# An antibody Fv against a bacterial COQ10 START domain

The site posed a problem of mixed chemistry. Strands bearing hydrophobic side chains ran beside a threonine-rich loop, with lysine and arginine nearby, so a binder had to cover nonpolar surface while still giving polar groups a partner. The target was a bacterial coenzyme Q-binding protein COQ10 START domain-containing protein. All structures and changes in binding described here came from computational modelling, and none was measured.

Target sequence: MYQLKRTQFIPADLKVCWDFFSNPNNLQKITPEYMRFQVLTTVPEKMYEGLMIGYTVRPVLGIKLNWLTEITHVQDQQFFVDEQRIGPYRIWHHEHHFKTVEGGVEMTDIVTYQLPLGFLGKLAHWLFVRKQLEQIFTHRFASVETLF

Starting antibody Fv: VH: DVQLQESGPSLVKPSQTLSLTCSVTGDSKRINAWSWIRKFPGNRLEYMGYVDNDGDTDYNPSLKSRISITRDTSKNQYYLDLNSVTTEDTATYYCANADGEYWGQGTLVTVSA VL: DIVLTQSPATLSVTPGNSVSLSCRASQSIDNLLHWYQQKSHESPRLLIKYASTLESGIPSRFRGRGRGTRFRLSINSVETEDFGMYFCQQVRSFPFTFGGGTKLEIK

HC and LC denote the antibody's heavy and light chains, numbered sequentially along each chain as shown, with no antibody numbering scheme. In the starting model, the HC gathered around the target's loop from Gln38 to Thr42, and its CDR-H2 aspartates formed salt bridges with target Arg36, Arg58 and Lys64. The LC lay against target Met52, Leu68, Arg85 and Ile86.

## The heavy chain along the Gln38–Thr42 loop

The first design carried HC N97I in CDR-H3, where Asn97 had hydrogen-bonded to target Thr42. Predicted binding was weaker than for the starting design, and the model could not place the variant with confidence. Isoleucine cannot hydrogen-bond through its side chain, which may have left the threonine short of a partner.

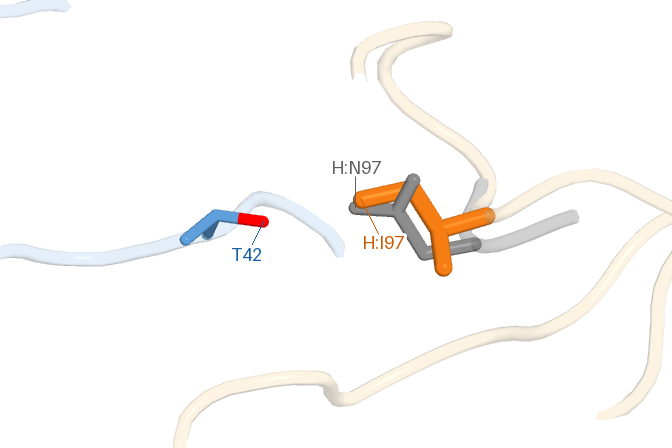
HC N97I beside target Thr42, with the old side chain in gray, the new one in orange and the target in blue. Dashes in these pictures mark polar contacts in a single prediction; a bond that most other predictions lack is treated as absent in the text.

HC N53I + T57I changed two CDR-H2 residues at the edge of the site: Asn53 had grazed target Gln38, and Thr57 had grazed target Lys64. The predicted effect was negative. No dependable pose emerged, and neither mutation could be blamed alone. Hydrophobic side chains were plausibly a poor match for such polar neighbours.

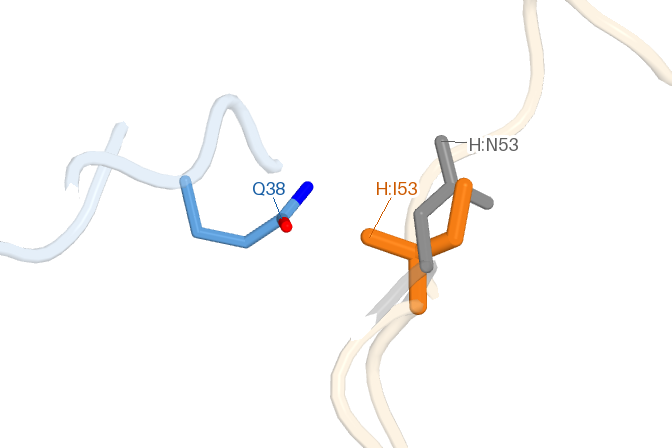
HC N53I near target Gln38.

HC R30L replaced a CDR-H1 arginine that had only brushed the target from Thr41 to Pro44. This design was a poorer predicted binder, with an uncertain placement. Such faint original contacts did not explain the loss, although leucine may have been ill suited to a largely polar rim.

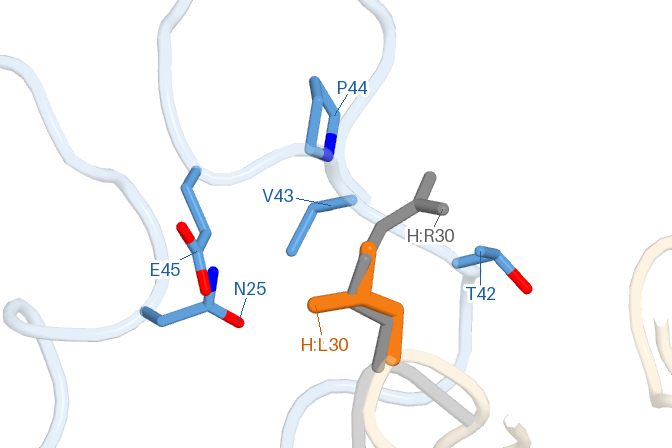
HC R30L with target Asn25, Thr42, Val43, Pro44 and Glu45.

In HC N32S + E101D, both side chains became shorter. Asn32 in CDR-H1 had packed against target Val39 and Leu40 and hydrogen-bonded to the backbone of Thr41, while Glu101 in CDR-H3 had rested against target Thr42 and hydrogen-bonded to it. Predicted affinity was lower. The pose was unreliable, but either replacement could have fallen short of its partner.

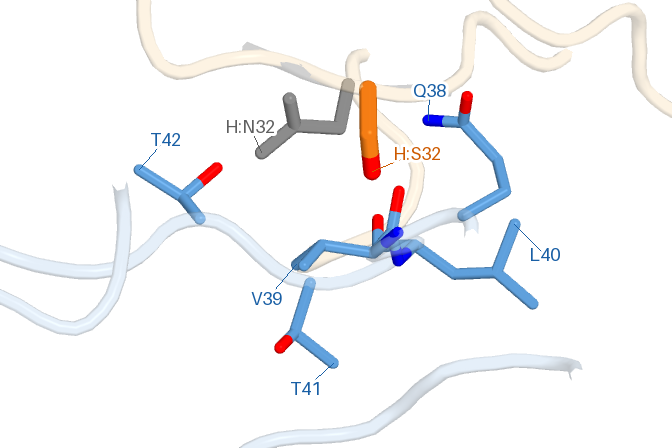
HC N32S, laid onto the earlier design's pose, with target Gln38 through Thr42.

HC Y50L removed a CDR-H2 tyrosine that had lain against target Leu40 and hydrogen-bonded to target Lys64. Predicted binding was weaker, and the model settled on no clear arrangement. Leucine offered neither the ring nor the hydroxyl, and its branched, nonpolar shape may have fitted badly near the lysine.

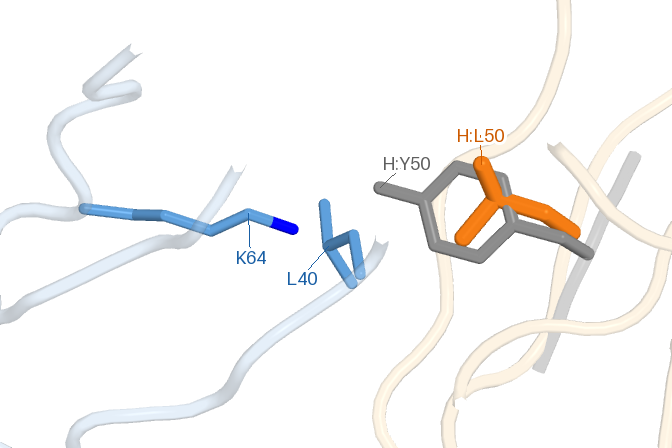
HC Y50L with target Leu40 and Lys64.

HC N32D altered Asn32 alone, the residue that met target Val39, Leu40 and the Thr41 backbone. The predicted effect was negative, again without a trustworthy pose. Aspartate keeps asparagine's size but adds a charge and loses the amide donor, so this position probably needed more than the right shape. The starting design remained the running best.

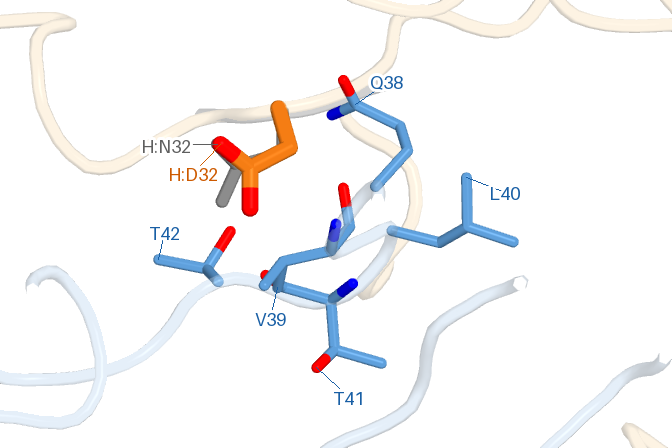
HC N32D, laid onto the earlier design's pose, with target Gln38 through Thr42.

## The CDRs around Leu40 and Gln38

HC A98F + LC V91W enlarged a residue in each CDR3. HC Ala98 had made only glancing contact with target Leu40, and LC Val91 had made no consistent contact. Predicted affinity was much higher, and this design became the running best. HC Phe98 packed against target Leu40 and Thr41, while LC Trp91 just reached target Ile86. HC Glu101 lost its packing against Thr42. The aromatic rings probably filled space that the small residues had left empty, though their separate contributions were not isolated.

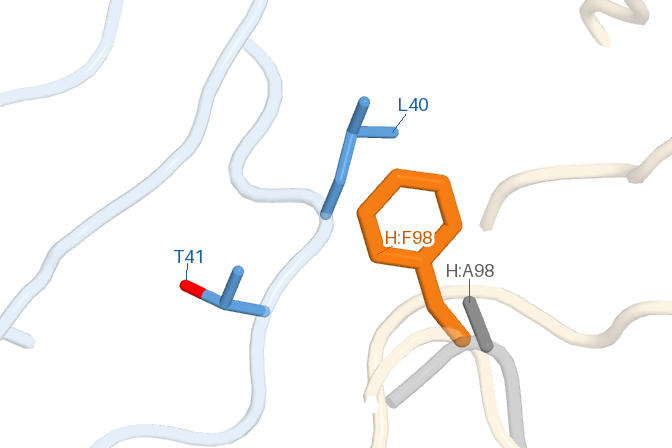
HC A98F with target Leu40 and Thr41.

HC D54G removed a CDR-H2 side chain that had lightly touched target Gln38. The result was a better predicted binder and the new running best. The backbone of Gly54 hydrogen-bonded to Gln38, and HC Asp99 gained a hydrogen bond to target Thr42. Glycine allows backbone angles that are strained for other residues, which may have let the turn present its main chain to the glutamine.

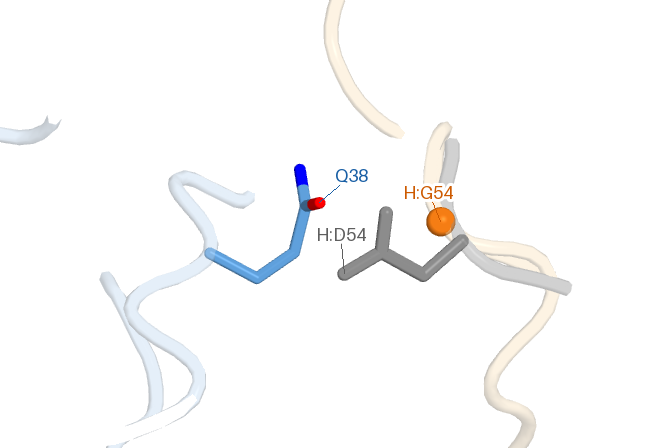
HC D54G beside target Gln38.

HC N32I put a hydrophobic residue in place of the asparagine that contacted target Val39 and Leu40 and bonded to the Thr41 backbone. Predicted binding was far weaker than for the running best. Ile32 kept only the Val39 contact, and HC Asp99 lost its newly gained hydrogen bond to Thr42. Together with the aspartate result, this suggested that a neutral amide anchored the target loop and helped hold neighbouring contacts in register.

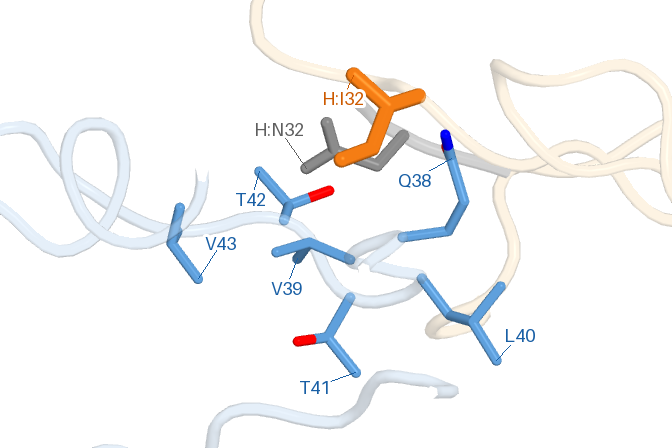
HC N32I with target Gln38 through Val43.

## CDR-H2 and CDR-L3 over the strands

HC D52E + LC W91M lengthened an aspartate that had packed against target Gln38 and Leu40, and replaced the tryptophan that skimmed target Ile86. Predicted affinity was lower. Yet HC Glu52 kept the packing and added a hydrogen bond to target Thr56 and a salt bridge with Lys64, while LC Met91 still skimmed Ile86. The contacts did not account for the outcome. Losing the rigid indole or ordering a longer acidic side chain might each have carried a cost.

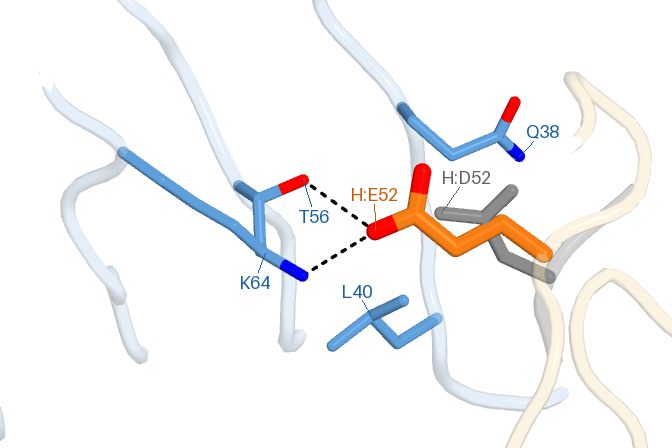
HC D52E with target Gln38, Leu40, Thr56 and Lys64.

LC P95L changed a CDR-L3 proline that had no steady contact with the target. The predicted effect was positive, and this design took over as the running best. Leu95 made no steady contact either, but LC Trp91 now packed against target Thr41, and LC Phe94 against target Leu40 and Gly54. Removing proline's backbone constraint probably let the loop bring its aromatic residues closer.

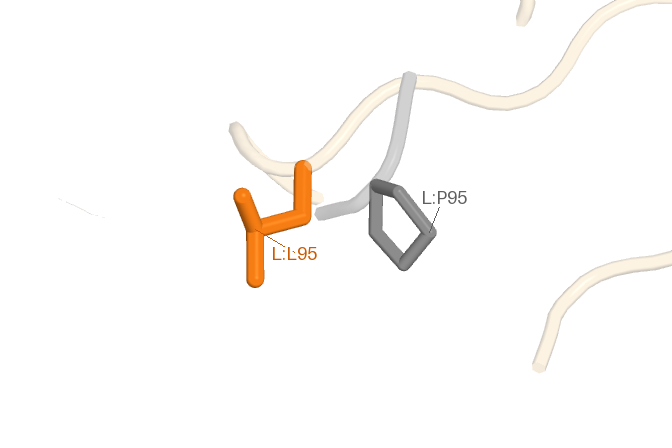
LC P95L, with no target residue close enough to be drawn.

HC Y50N exchanged the tyrosine that contacted target Leu40 and Lys64 for a small amide. Predicted binding was essentially unchanged, and the running best was kept. Asn50 had no lasting target contact, and LC Phe94 lost its packing against target Trp67. The tyrosine was therefore apparently dispensable here. The earlier loss with leucine could have reflected that side chain's own fit, or an interface that still lacked the added aromatic packing.

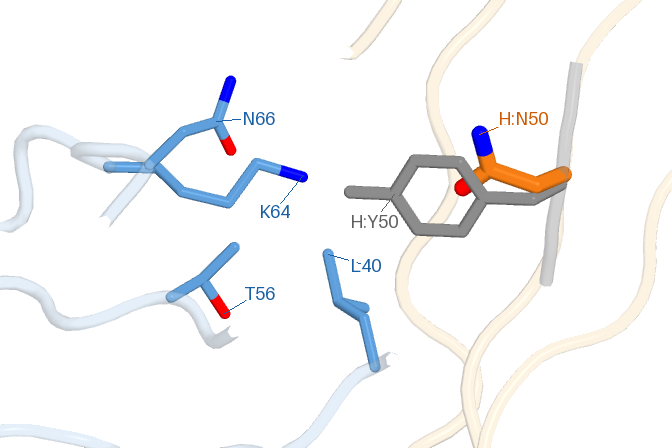
HC Y50N with target Leu40, Thr56, Lys64 and Asn66.

## Charged residues around the site

HC D99E extended the CDR-H3 aspartate that packed against target Thr41 and Thr42 and hydrogen-bonded to Thr42, including its backbone. The predicted effect was neutral, so the mutation was not carried forward. Glu99 reproduced the same contacts, suggesting that there was room for either length of acidic side chain.

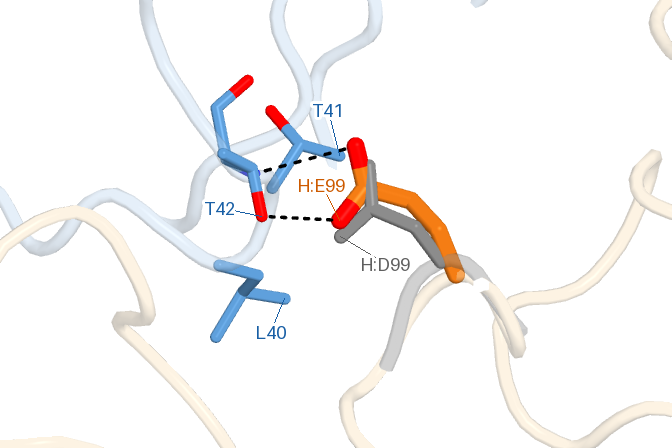
HC D99E with target Leu40, Thr41 and Thr42.

HC R30T + LC D30N removed a charge from each chain. In the running best, HC Arg30 packed against target Glu45 and formed a salt bridge with it, while LC Asp30 in CDR-L1 only grazed target Arg85. Predicted affinity stayed about level, and the pair was not kept. HC Thr30 lightly touched target Thr41 through Val43, and LC Asn30 made no regular contact. The salt bridge probably contributed little, as is common where water competes for the charges. Unlike the leucine tried earlier at HC position 30, threonine also kept the rim polar.

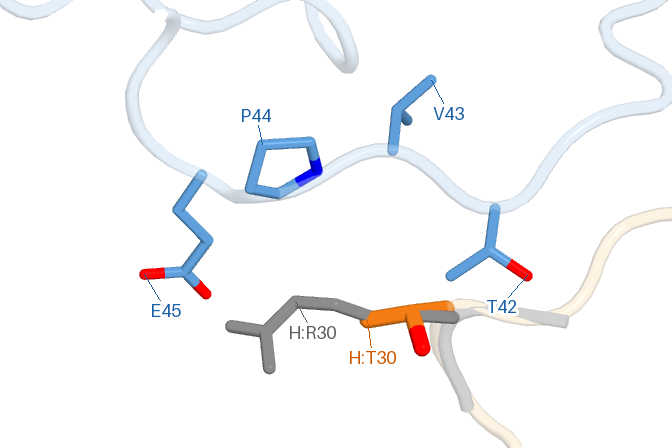
HC R30T with target Thr42, Val43, Pro44 and Glu45.

HC D58E lengthened a CDR-H2 aspartate that by then scarcely reached target Lys64. This design was an equivalent predicted binder and did not replace the running best. Glu58 formed a salt bridge with Lys64, while LC Phe94 lost contact with target Trp67. The changes may have cancelled, or the lysine, already paired with HC Asp56, may have had little to gain from another acid.

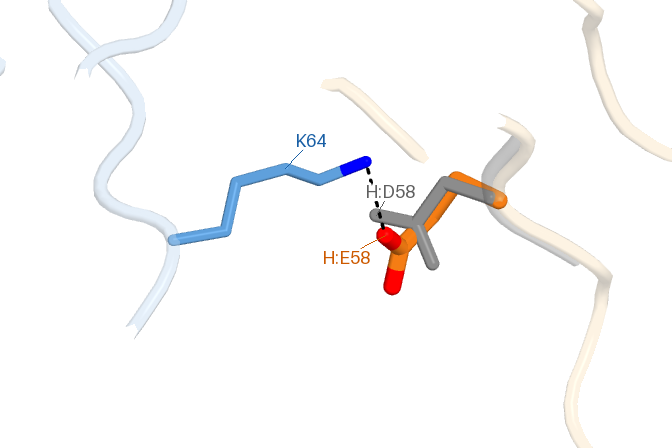
HC D58E beside target Lys64.

## The assembled interface

The best design overall carried HC D54G + A98F and LC V91W + P95L. Its predicted binding was much stronger than that of the starting design, and its interface was modelled with confidence.

Final antibody Fv: VH: DVQLQESGPSLVKPSQTLSLTCSVTGDSKRINAWSWIRKFPGNRLEYMGYVDNGGDTDYNPSLKSRISITRDTSKNQYYLDLNSVTTEDTATYYCANFDGEYWGQGTLVTVSA VL: DIVLTQSPATLSVTPGNSVSLSCRASQSIDNLLHWYQQKSHESPRLLIKYASTLESGIPSRFRGRGRGTRFRLSINSVETEDFGMYFCQQWRSFLFTFGGGTKLEIK

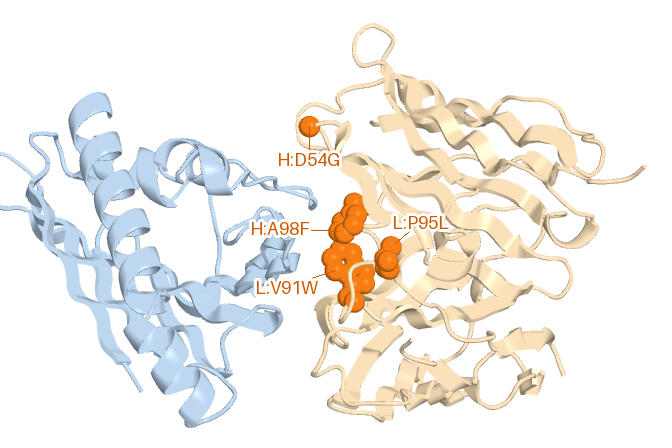
The whole final complex, with the target in pale blue, the binder in pale orange and the side chains that differ from the start as orange spheres.

The predictions favored aromatic packing around target Leu40 and Thr41. HC Phe98 and LC Trp91, introduced together, covered this patch, and LC Phe94 extended from Leu40 across target Gly54, Asn66, Trp67 and Leu68. LC Leu32 and LC Tyr50 covered target Leu68, Ile86 and Met52, although neither was varied. Backbone freedom also seemed to help, with glycine preferred at HC position 54 and leucine over proline at LC position 95.

Along the same target loop, the predictions favored well-placed polar groups: asparagine at HC position 32 for the Thr41 backbone, asparagine over isoleucine at HC position 97, and either acid at HC position 99 for Thr42. HC Glu101 also bonded to Thr42, and HC Asp56 paired with target Arg58 and Lys64. The changes to avoid were replacing HC Asn32 and putting leucine or isoleucine at the polar HC positions tested. Designs that added a salt bridge to target Lys64 brought no predicted gain.